# Fitting a minibinder to a Shewanella anti-sigma factor antagonist

Let's begin with the surface our binder covers. On this anti-sigma factor antagonist from Shewanella, it is mostly helical, with greasy side chains set among serines, asparagines and a few charges. A 77-residue minibinder lays two helices and their connecting loop across it. Every structure and change in binding you will meet is computed, not measured.

Here is the target: MKFELKVAQHASVVTLPIRMFMAHTPTYRAALVDYIDRGHTRLVIDMQHLEYIDSSGLSVLISARNQALNYQGNIVLLSPTPAVRSLIELTRLHHIFEIFETEKLALEFLRHSSIVEESDFDKRVIADLAS

And the starting binder: SPVDYLKFMMEQLAAQIAEEYKNGVIKSAEEAIEEFKTFGKDLIKAYNHKYGLSEEEIKEMEEIVEKIGEKLEKKLN

The predicted pose of the binder on its target:
Amino acid sequence: MKFELKVAQHASVVTLPIRMFMAHTPTYRAALVDYIDRGHTRLVIDMQHLEYIDSSGLSVLISARNQALNYQGNIVLLSPTPAVRSLIELTRLHHIFEIFETEKLALEFLRHSSIVEESDFDKRVIADLAS
Amino acid sequence: SPVDYLKFMMEQLAAQIAEEYKNGVIKSAEEAIEEFKTFGKDLIKAYNHKYGLSEEEIKEMEEIVEKIGEKLEKKLN
């Protein structure tokens, strides 16, 4: 299973299919994690075509974000449909994910955040060692 | 609170899995429980990254996921 992938200068855009349900969640998770492991660590998840997603499908996005963060990258969401946006808000995932209505703004956000937002854990570890 | 958000989300996922298993959409209870546990671990990690959770909050979240998962497992078996 491969998602549509478009590479930009500082990020990549993954376009989600119309449906993401439990039956395909392991396959979709593996595909996104593989993209991230191969270097696409800053992703825009284009949701403009996604009409049907369940809680298991949402878990794919959380897993991908966690994996991207392991590489000091990030995942942002683009153009969720009204139904999908309502589910994201109901599950409170809009507190975790940045959501954009245009690809330009999503790419700008990822360009700005990828260099500046190093983990505070790394800074604390360095400080402890310097004592 | 992030603990309350996690609890709500995991309860919703458990309810969805139970319904989809009852309706035959989900065929493997074992795979569904594994996905539930993976989601719980990933969600705790995401909230920890976003909010900087204390060890106490993480332990509380882990206990919540375990309790809801055990209840779900009984429903599927």

We compare each candidate with the baseline, the best design so far.

## 1. Y5E

The binder's Tyr5, in helix 1, rests against target Arg92 and His95. Per the model, Y5E probably boosts affinity a great deal, and it becomes our baseline. Glu5 hydrogen-bonds to target His95, and the pose shifts, bringing binder Gln16 onto target Leu87. An acid may suit this basic corner, though the repositioning could matter as much.

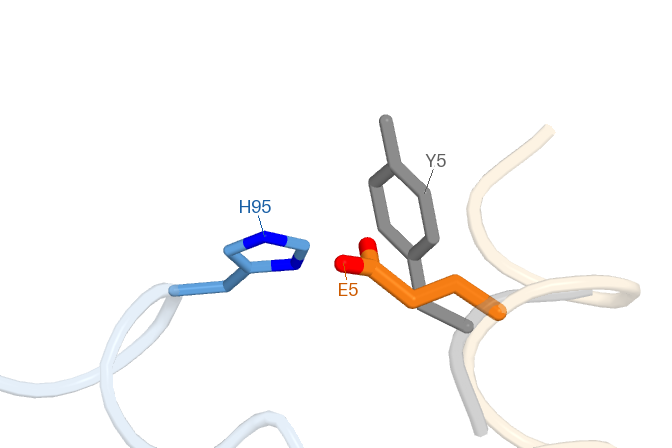
Y5E beside target His95, with the old binder laid onto the new pose (old side chain gray, new one orange, target residues blue). Only one of the repeated predictions is pictured each time, with dashes for its possible hydrogen bonds; only those that persist from model to model count as bonds in the text.

## 2. H49R

In helix 2, His49 leans on target Leu69. With H49R, we get a binder predicted to be looser than the baseline. Arg49 keeps that contact and hydrogen-bonds to target Asn70, while binder Glu5 stops packing on target His95. An added hydrogen bond, it seems, guarantees nothing.

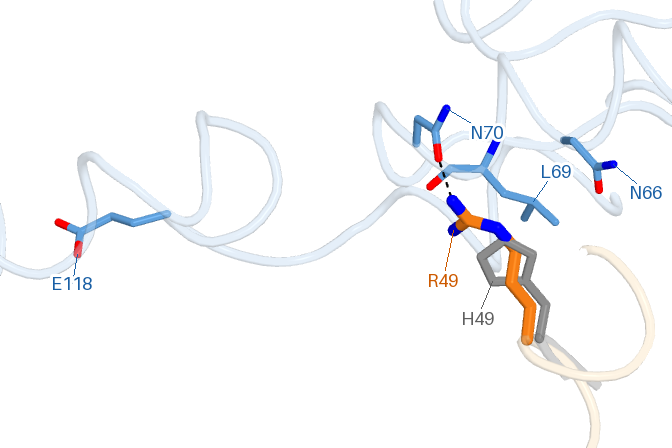
H49R with target Asn66, Leu69, Asn70 and Glu118.

## 3. L13R+E20H+V25Y

In helix 1, Leu13 grazes target Ser55, and Glu20 hydrogen-bonds to it, close to the like charge of target Asp54. The loop's Val25 touches that aspartate. Predicted binding deteriorates sharply after L13R+E20H+V25Y. The pose moves: Arg13 bonds to target Ser55 and Ser56, while His20 and, faintly, Tyr25 meet target Met22. Losing Glu20's bonds may hurt, but we cannot separate the mutations.

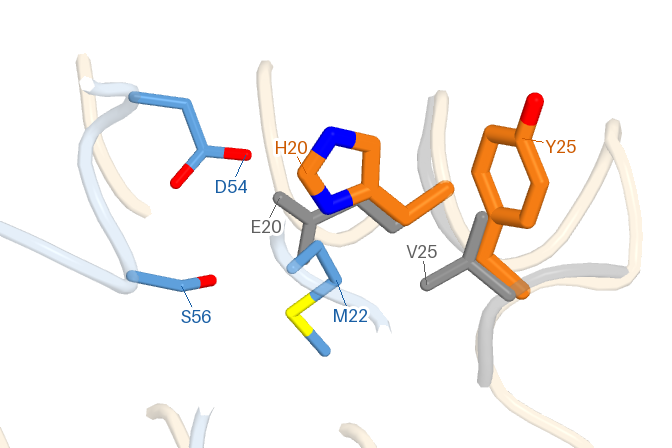
E20H and V25Y near target Met22, Asp54 and Ser56, with the old binder laid onto the new pose.

## 4. E35H

Glu35, in helix 2, touches target Met22 and Ser56 and hydrogen-bonds to target Ser59. The E35H variant is a stronger binder in the prediction, so we carry it forward. His35 bonds to target Ser55 and the backbone of Ser56, and binder Phe39 now reaches that same Ser55. A compact polar ring plausibly suits these serines.

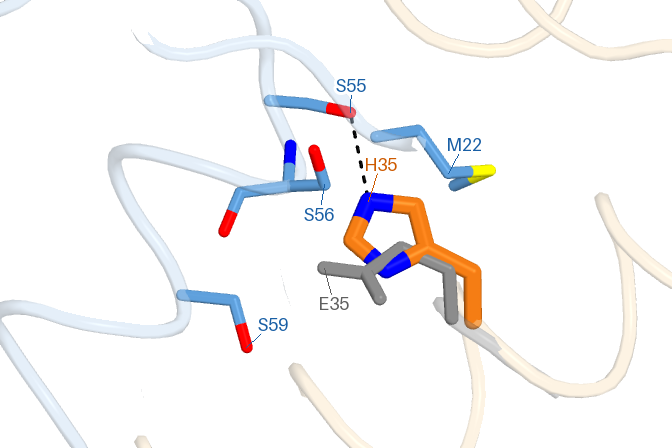
E35H among target Met22, Ser55, Ser56 and Ser59.

## 5. I17E+F39Y

Ile17, in helix 1, skims target Ser55, while Phe39, in helix 2, lies against target Ser55, Leu58, Ser59 and Ile62. The I17E+F39Y variant is expected to be far less able to bind. Tyr39 loses target Leu58, and binder Glu20 loses its bonds to target Ser55. Either the new hydroxyl or the new charge could be poorly accommodated.

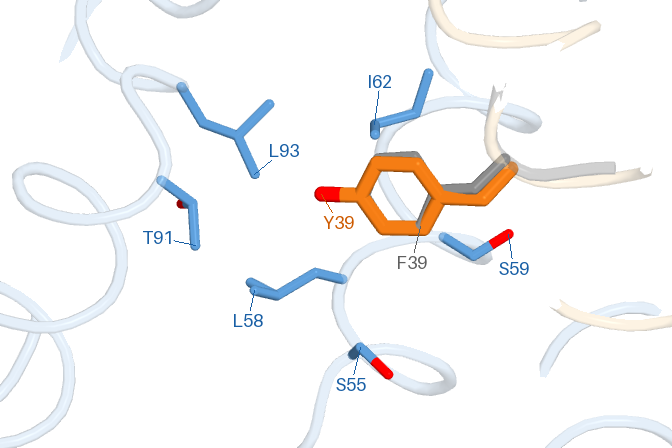
F39Y with target Ser55, Leu58, Ser59, Ile62, Thr91 and Leu93.

## 6. Q12A+H35Y+D42K

Gln12 brushes target Leu90 and Thr91, His35 holds target Ser55 and Ser56, and Asp42 hydrogen-bonds to target Ser63 and, through backbone, Asn66. Per the model, Q12A+H35Y+D42K probably lowers affinity greatly. No reliable placement emerges, so we have no new contacts to explain it.

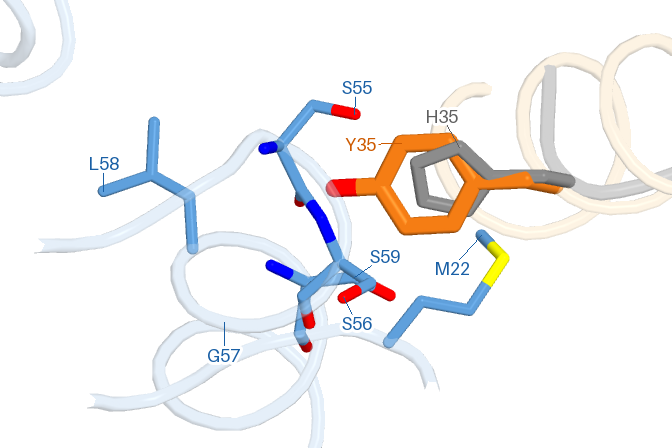
H35Y laid onto the earlier design's pose, near target Met22 and Ser55 through Ser59.

## 7. E5F+F8M

Back in helix 1, Glu5 now only grazes target His95, and Phe8 lies on target Arg92. Under E5F+F8M, the modelled binder is looser than the baseline. Phe5 covers both target residues, but Met8 finds no lasting partner, and binder Met9 leaves target Leu93. Those losses may outweigh the ring's packing.

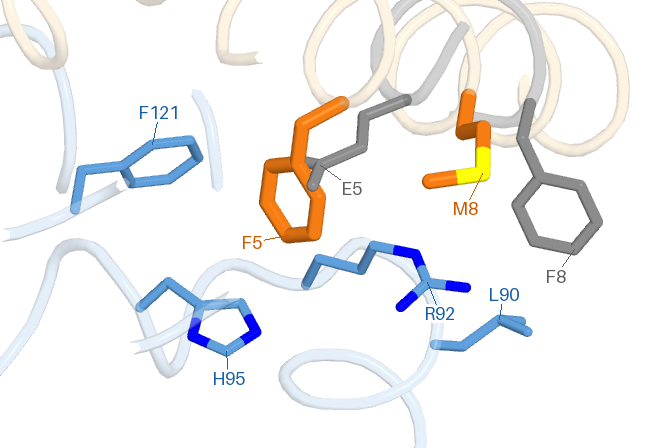
E5F and F8M near target Leu90, Arg92, His95 and Phe121.

## 8. E5Y+F8Q+H35F

Again we have Glu5 near target His95 and Phe8 on target Arg92, along with His35 at the target's serines. Computed binding deteriorates markedly after E5Y+F8Q+H35F. Tyr5 regains its original contacts and Gln8 bonds to target Arg92, but Phe35 cannot make histidine's hydrogen bonds. That loss and the reversal of Y5E are both plausible causes.

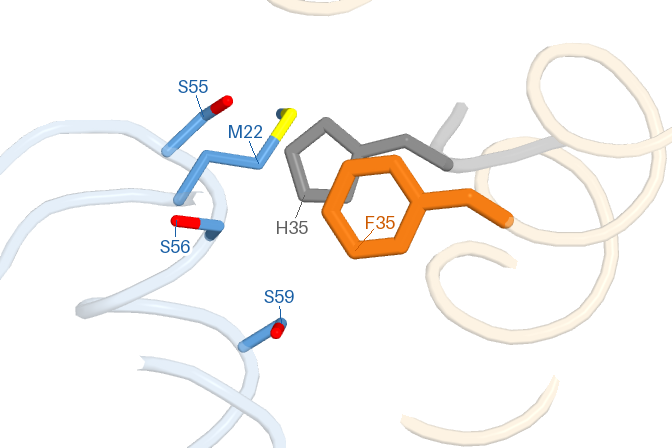
H35F with target Met22, Ser55, Ser56 and Ser59.

## 9. H49R

His49 still rests on target Leu69, now in a baseline carrying His35. The H49R variant is a weaker binder by prediction. Arg49 adds a bond to that leucine's backbone, while binder Met9 loses target Leu93. The local contacts offer no clear explanation.

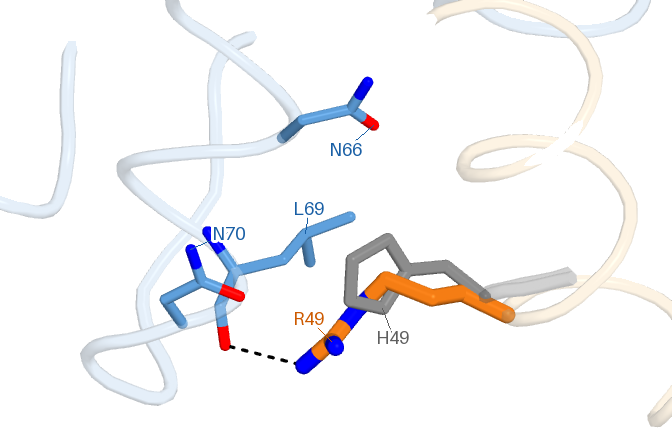
H49R beside target Asn66, Leu69 and Asn70.

## 10. L13V

Leu13 makes only glancing contact with target Ser55. L13V is expected to leave the binder about as able to bind, and we keep the baseline. Val13 settles against target Thr91, while binder Ala46 loses target Ile96. This position seems to tolerate a smaller aliphatic group.

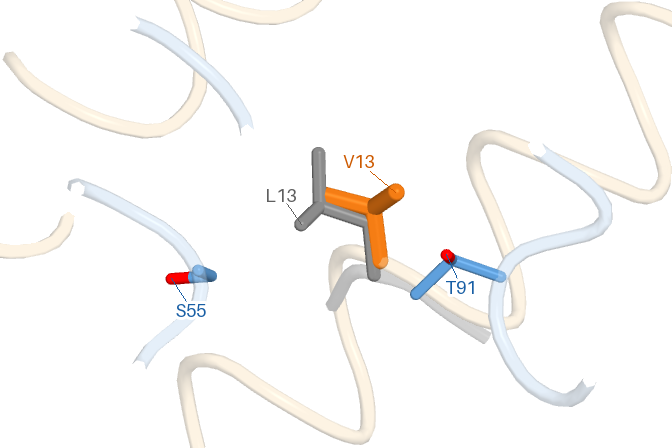
L13V near target Ser55 and Thr91.

## 11. Q12N

Gln12, in helix 1, lightly meets target Leu90 and Thr91. Per the model, Q12N probably lowers affinity. Asn12 does bond to the backbone of target Leu90, so the contacts don't account for this. Asparagine's poorer fit in helices might.

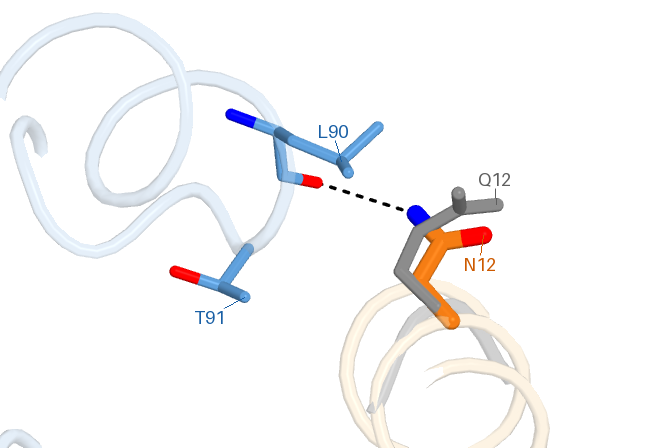
Q12N beside target Leu90 and Thr91.

## 12. H35G

His35 packs on target Met22 and bonds to target Ser55 and Ser56. Evaluating H35G, we find a looser predicted binder. Gly35 has no stable contact with the target. This lone mutation suggests that the ring contributes, although glycine may also loosen helix 2.

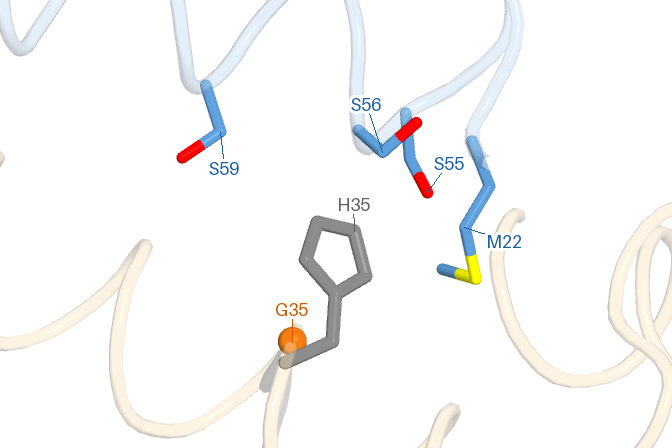
H35G with target Met22, Ser55, Ser56 and Ser59.

## 13. M9H

Met9, in helix 1, lies against target Arg92 and Leu93. Modelled binding deteriorates steeply after M9H. His9 scarcely reaches that arginine, and binder Gln16 and Leu43 lose target Leu87 and Ile62, respectively. Perhaps a rigid ring fits badly where a flexible chain could adapt.

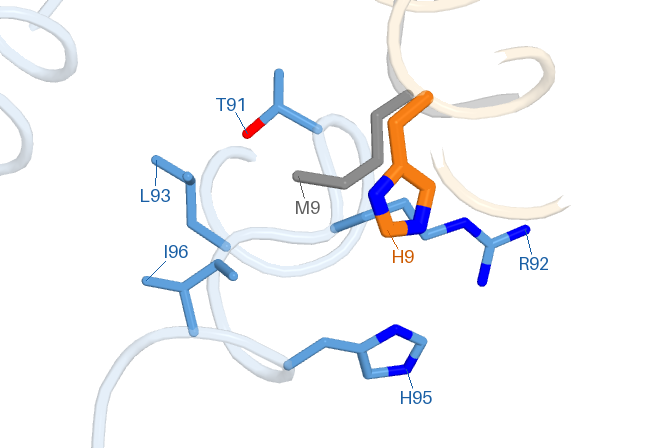
M9H near target Thr91, Arg92, Leu93, His95 and Ile96.

## 14. F8E+K45E

Phe8 sits on target Arg92, and Lys45, in helix 2, just reaches target Asn66. The F8E+K45E variant is predicted to bind more strongly and becomes the baseline. Glu8 keeps the packing and adds a salt bridge to the arginine, while Glu45 nestles against the asparagine. Charge pairing is an appealing explanation, but neither mutation appears alone.

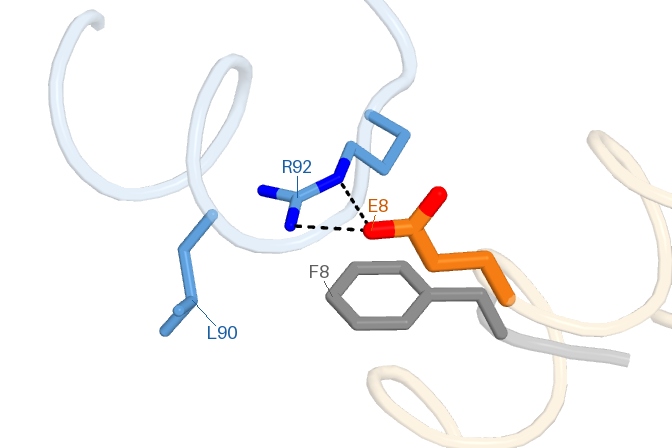
F8E beside target Leu90 and Arg92.

## 15. L13I+H49R

Leu13 now touches target Thr91, while His49 packs on target Asn66 and Leu69 and bonds to Asn70. L13I+H49R is expected to leave the binder less able to bind. Ile13 preserves its contact, but Arg49 gives up target Asn66. Given its earlier showings, arginine is the likelier cause.

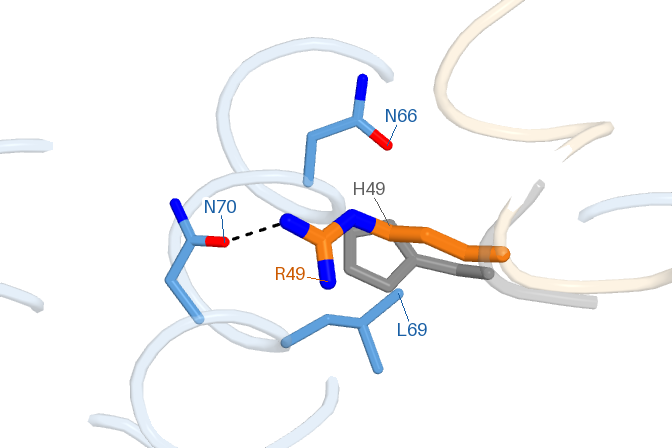
H49R with target Asn66, Leu69 and Asn70.

## 16. M9S+L13I+I26W

Met9 touches target Arg92 and Leu93, Leu13 target Thr91, and the loop's Ile26 target Met22. Per the model, M9S+L13I+I26W probably boosts affinity, and we adopt all three. Ser9 bonds to the backbone of target Thr91, Ile13 stays on that threonine, and Trp26 spans target Met22 and Ser56. The new bond and broader ring may both help; we cannot apportion credit.

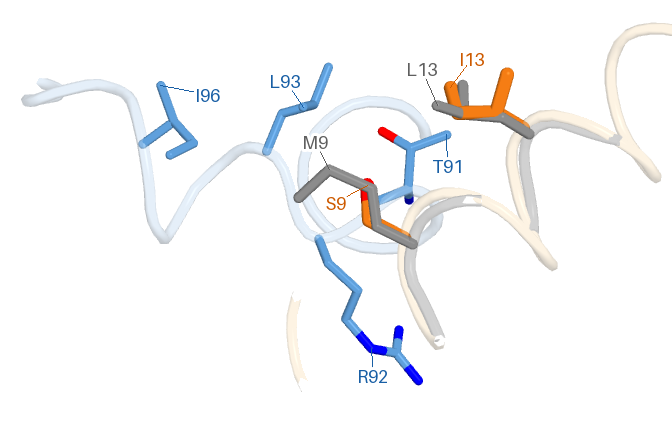
M9S and L13I near target Thr91, Arg92, Leu93 and Ile96.

## 17. E20L

Glu20, in helix 1, bonds to both the side chain and backbone of target Ser55. With E20L, the predicted binder is looser than the baseline. Leu20 only skims target Asp54 and Ser55, and binder Trp26 and His35 lose packing on the target's serines. Glutamate's bonds appear to steady this region despite the nearby acid.

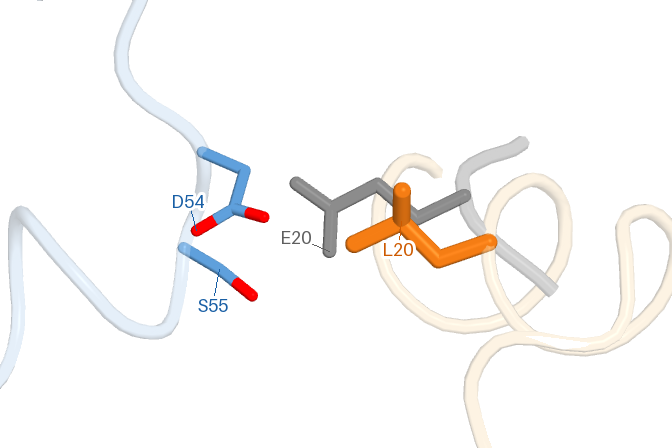
E20L beside target Asp54 and Ser55.

## What this target wants

Our best design is candidate 16, carrying Y5E+F8E+M9S+L13I+I26W+E35H+K45E. Its modelled interface is confident, and it is predicted to bind far better than the start.

Here is its sequence: SPVDELKESMEQIAAQIAEEYKNGVWKSAEEAIEHFKTFGKDLIEAYNHKYGLSEEEIKEMEEIVEKIGEKLEKKLN

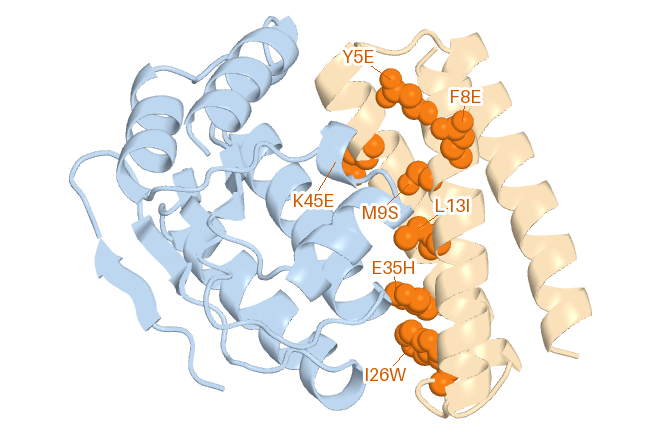
The final complex, with the target pale blue, the binder pale orange and side chains that differ from the start as orange spheres.

The predictions favor acids at binder positions 5 and 8, facing target His95 and Arg92, and hydrogen-bonding partners for target Ser55, namely Glu20 and His35. Support is clearest for Glu5, Glu20 and His35, each examined through single mutations. They also favor keeping Gln12 by target Leu90, an aliphatic residue at 13 by target Thr91, and His49 by target Leu69.

Small, polar Ser9, broad Trp26 over target Met22, and Glu45 at target Asn66 are favored only as members of combinations. Binder Phe39, Ala46 and Tyr47 supply nonpolar packing, the first on target Leu58 and Ile62, the others on target Ile96.

On the binder, the predictions counsel against histidine at 9, asparagine at 12, leucine at 20, glycine at 35 and arginine at 49, and more tentatively against aromatic rings at 5 and tyrosine at 39.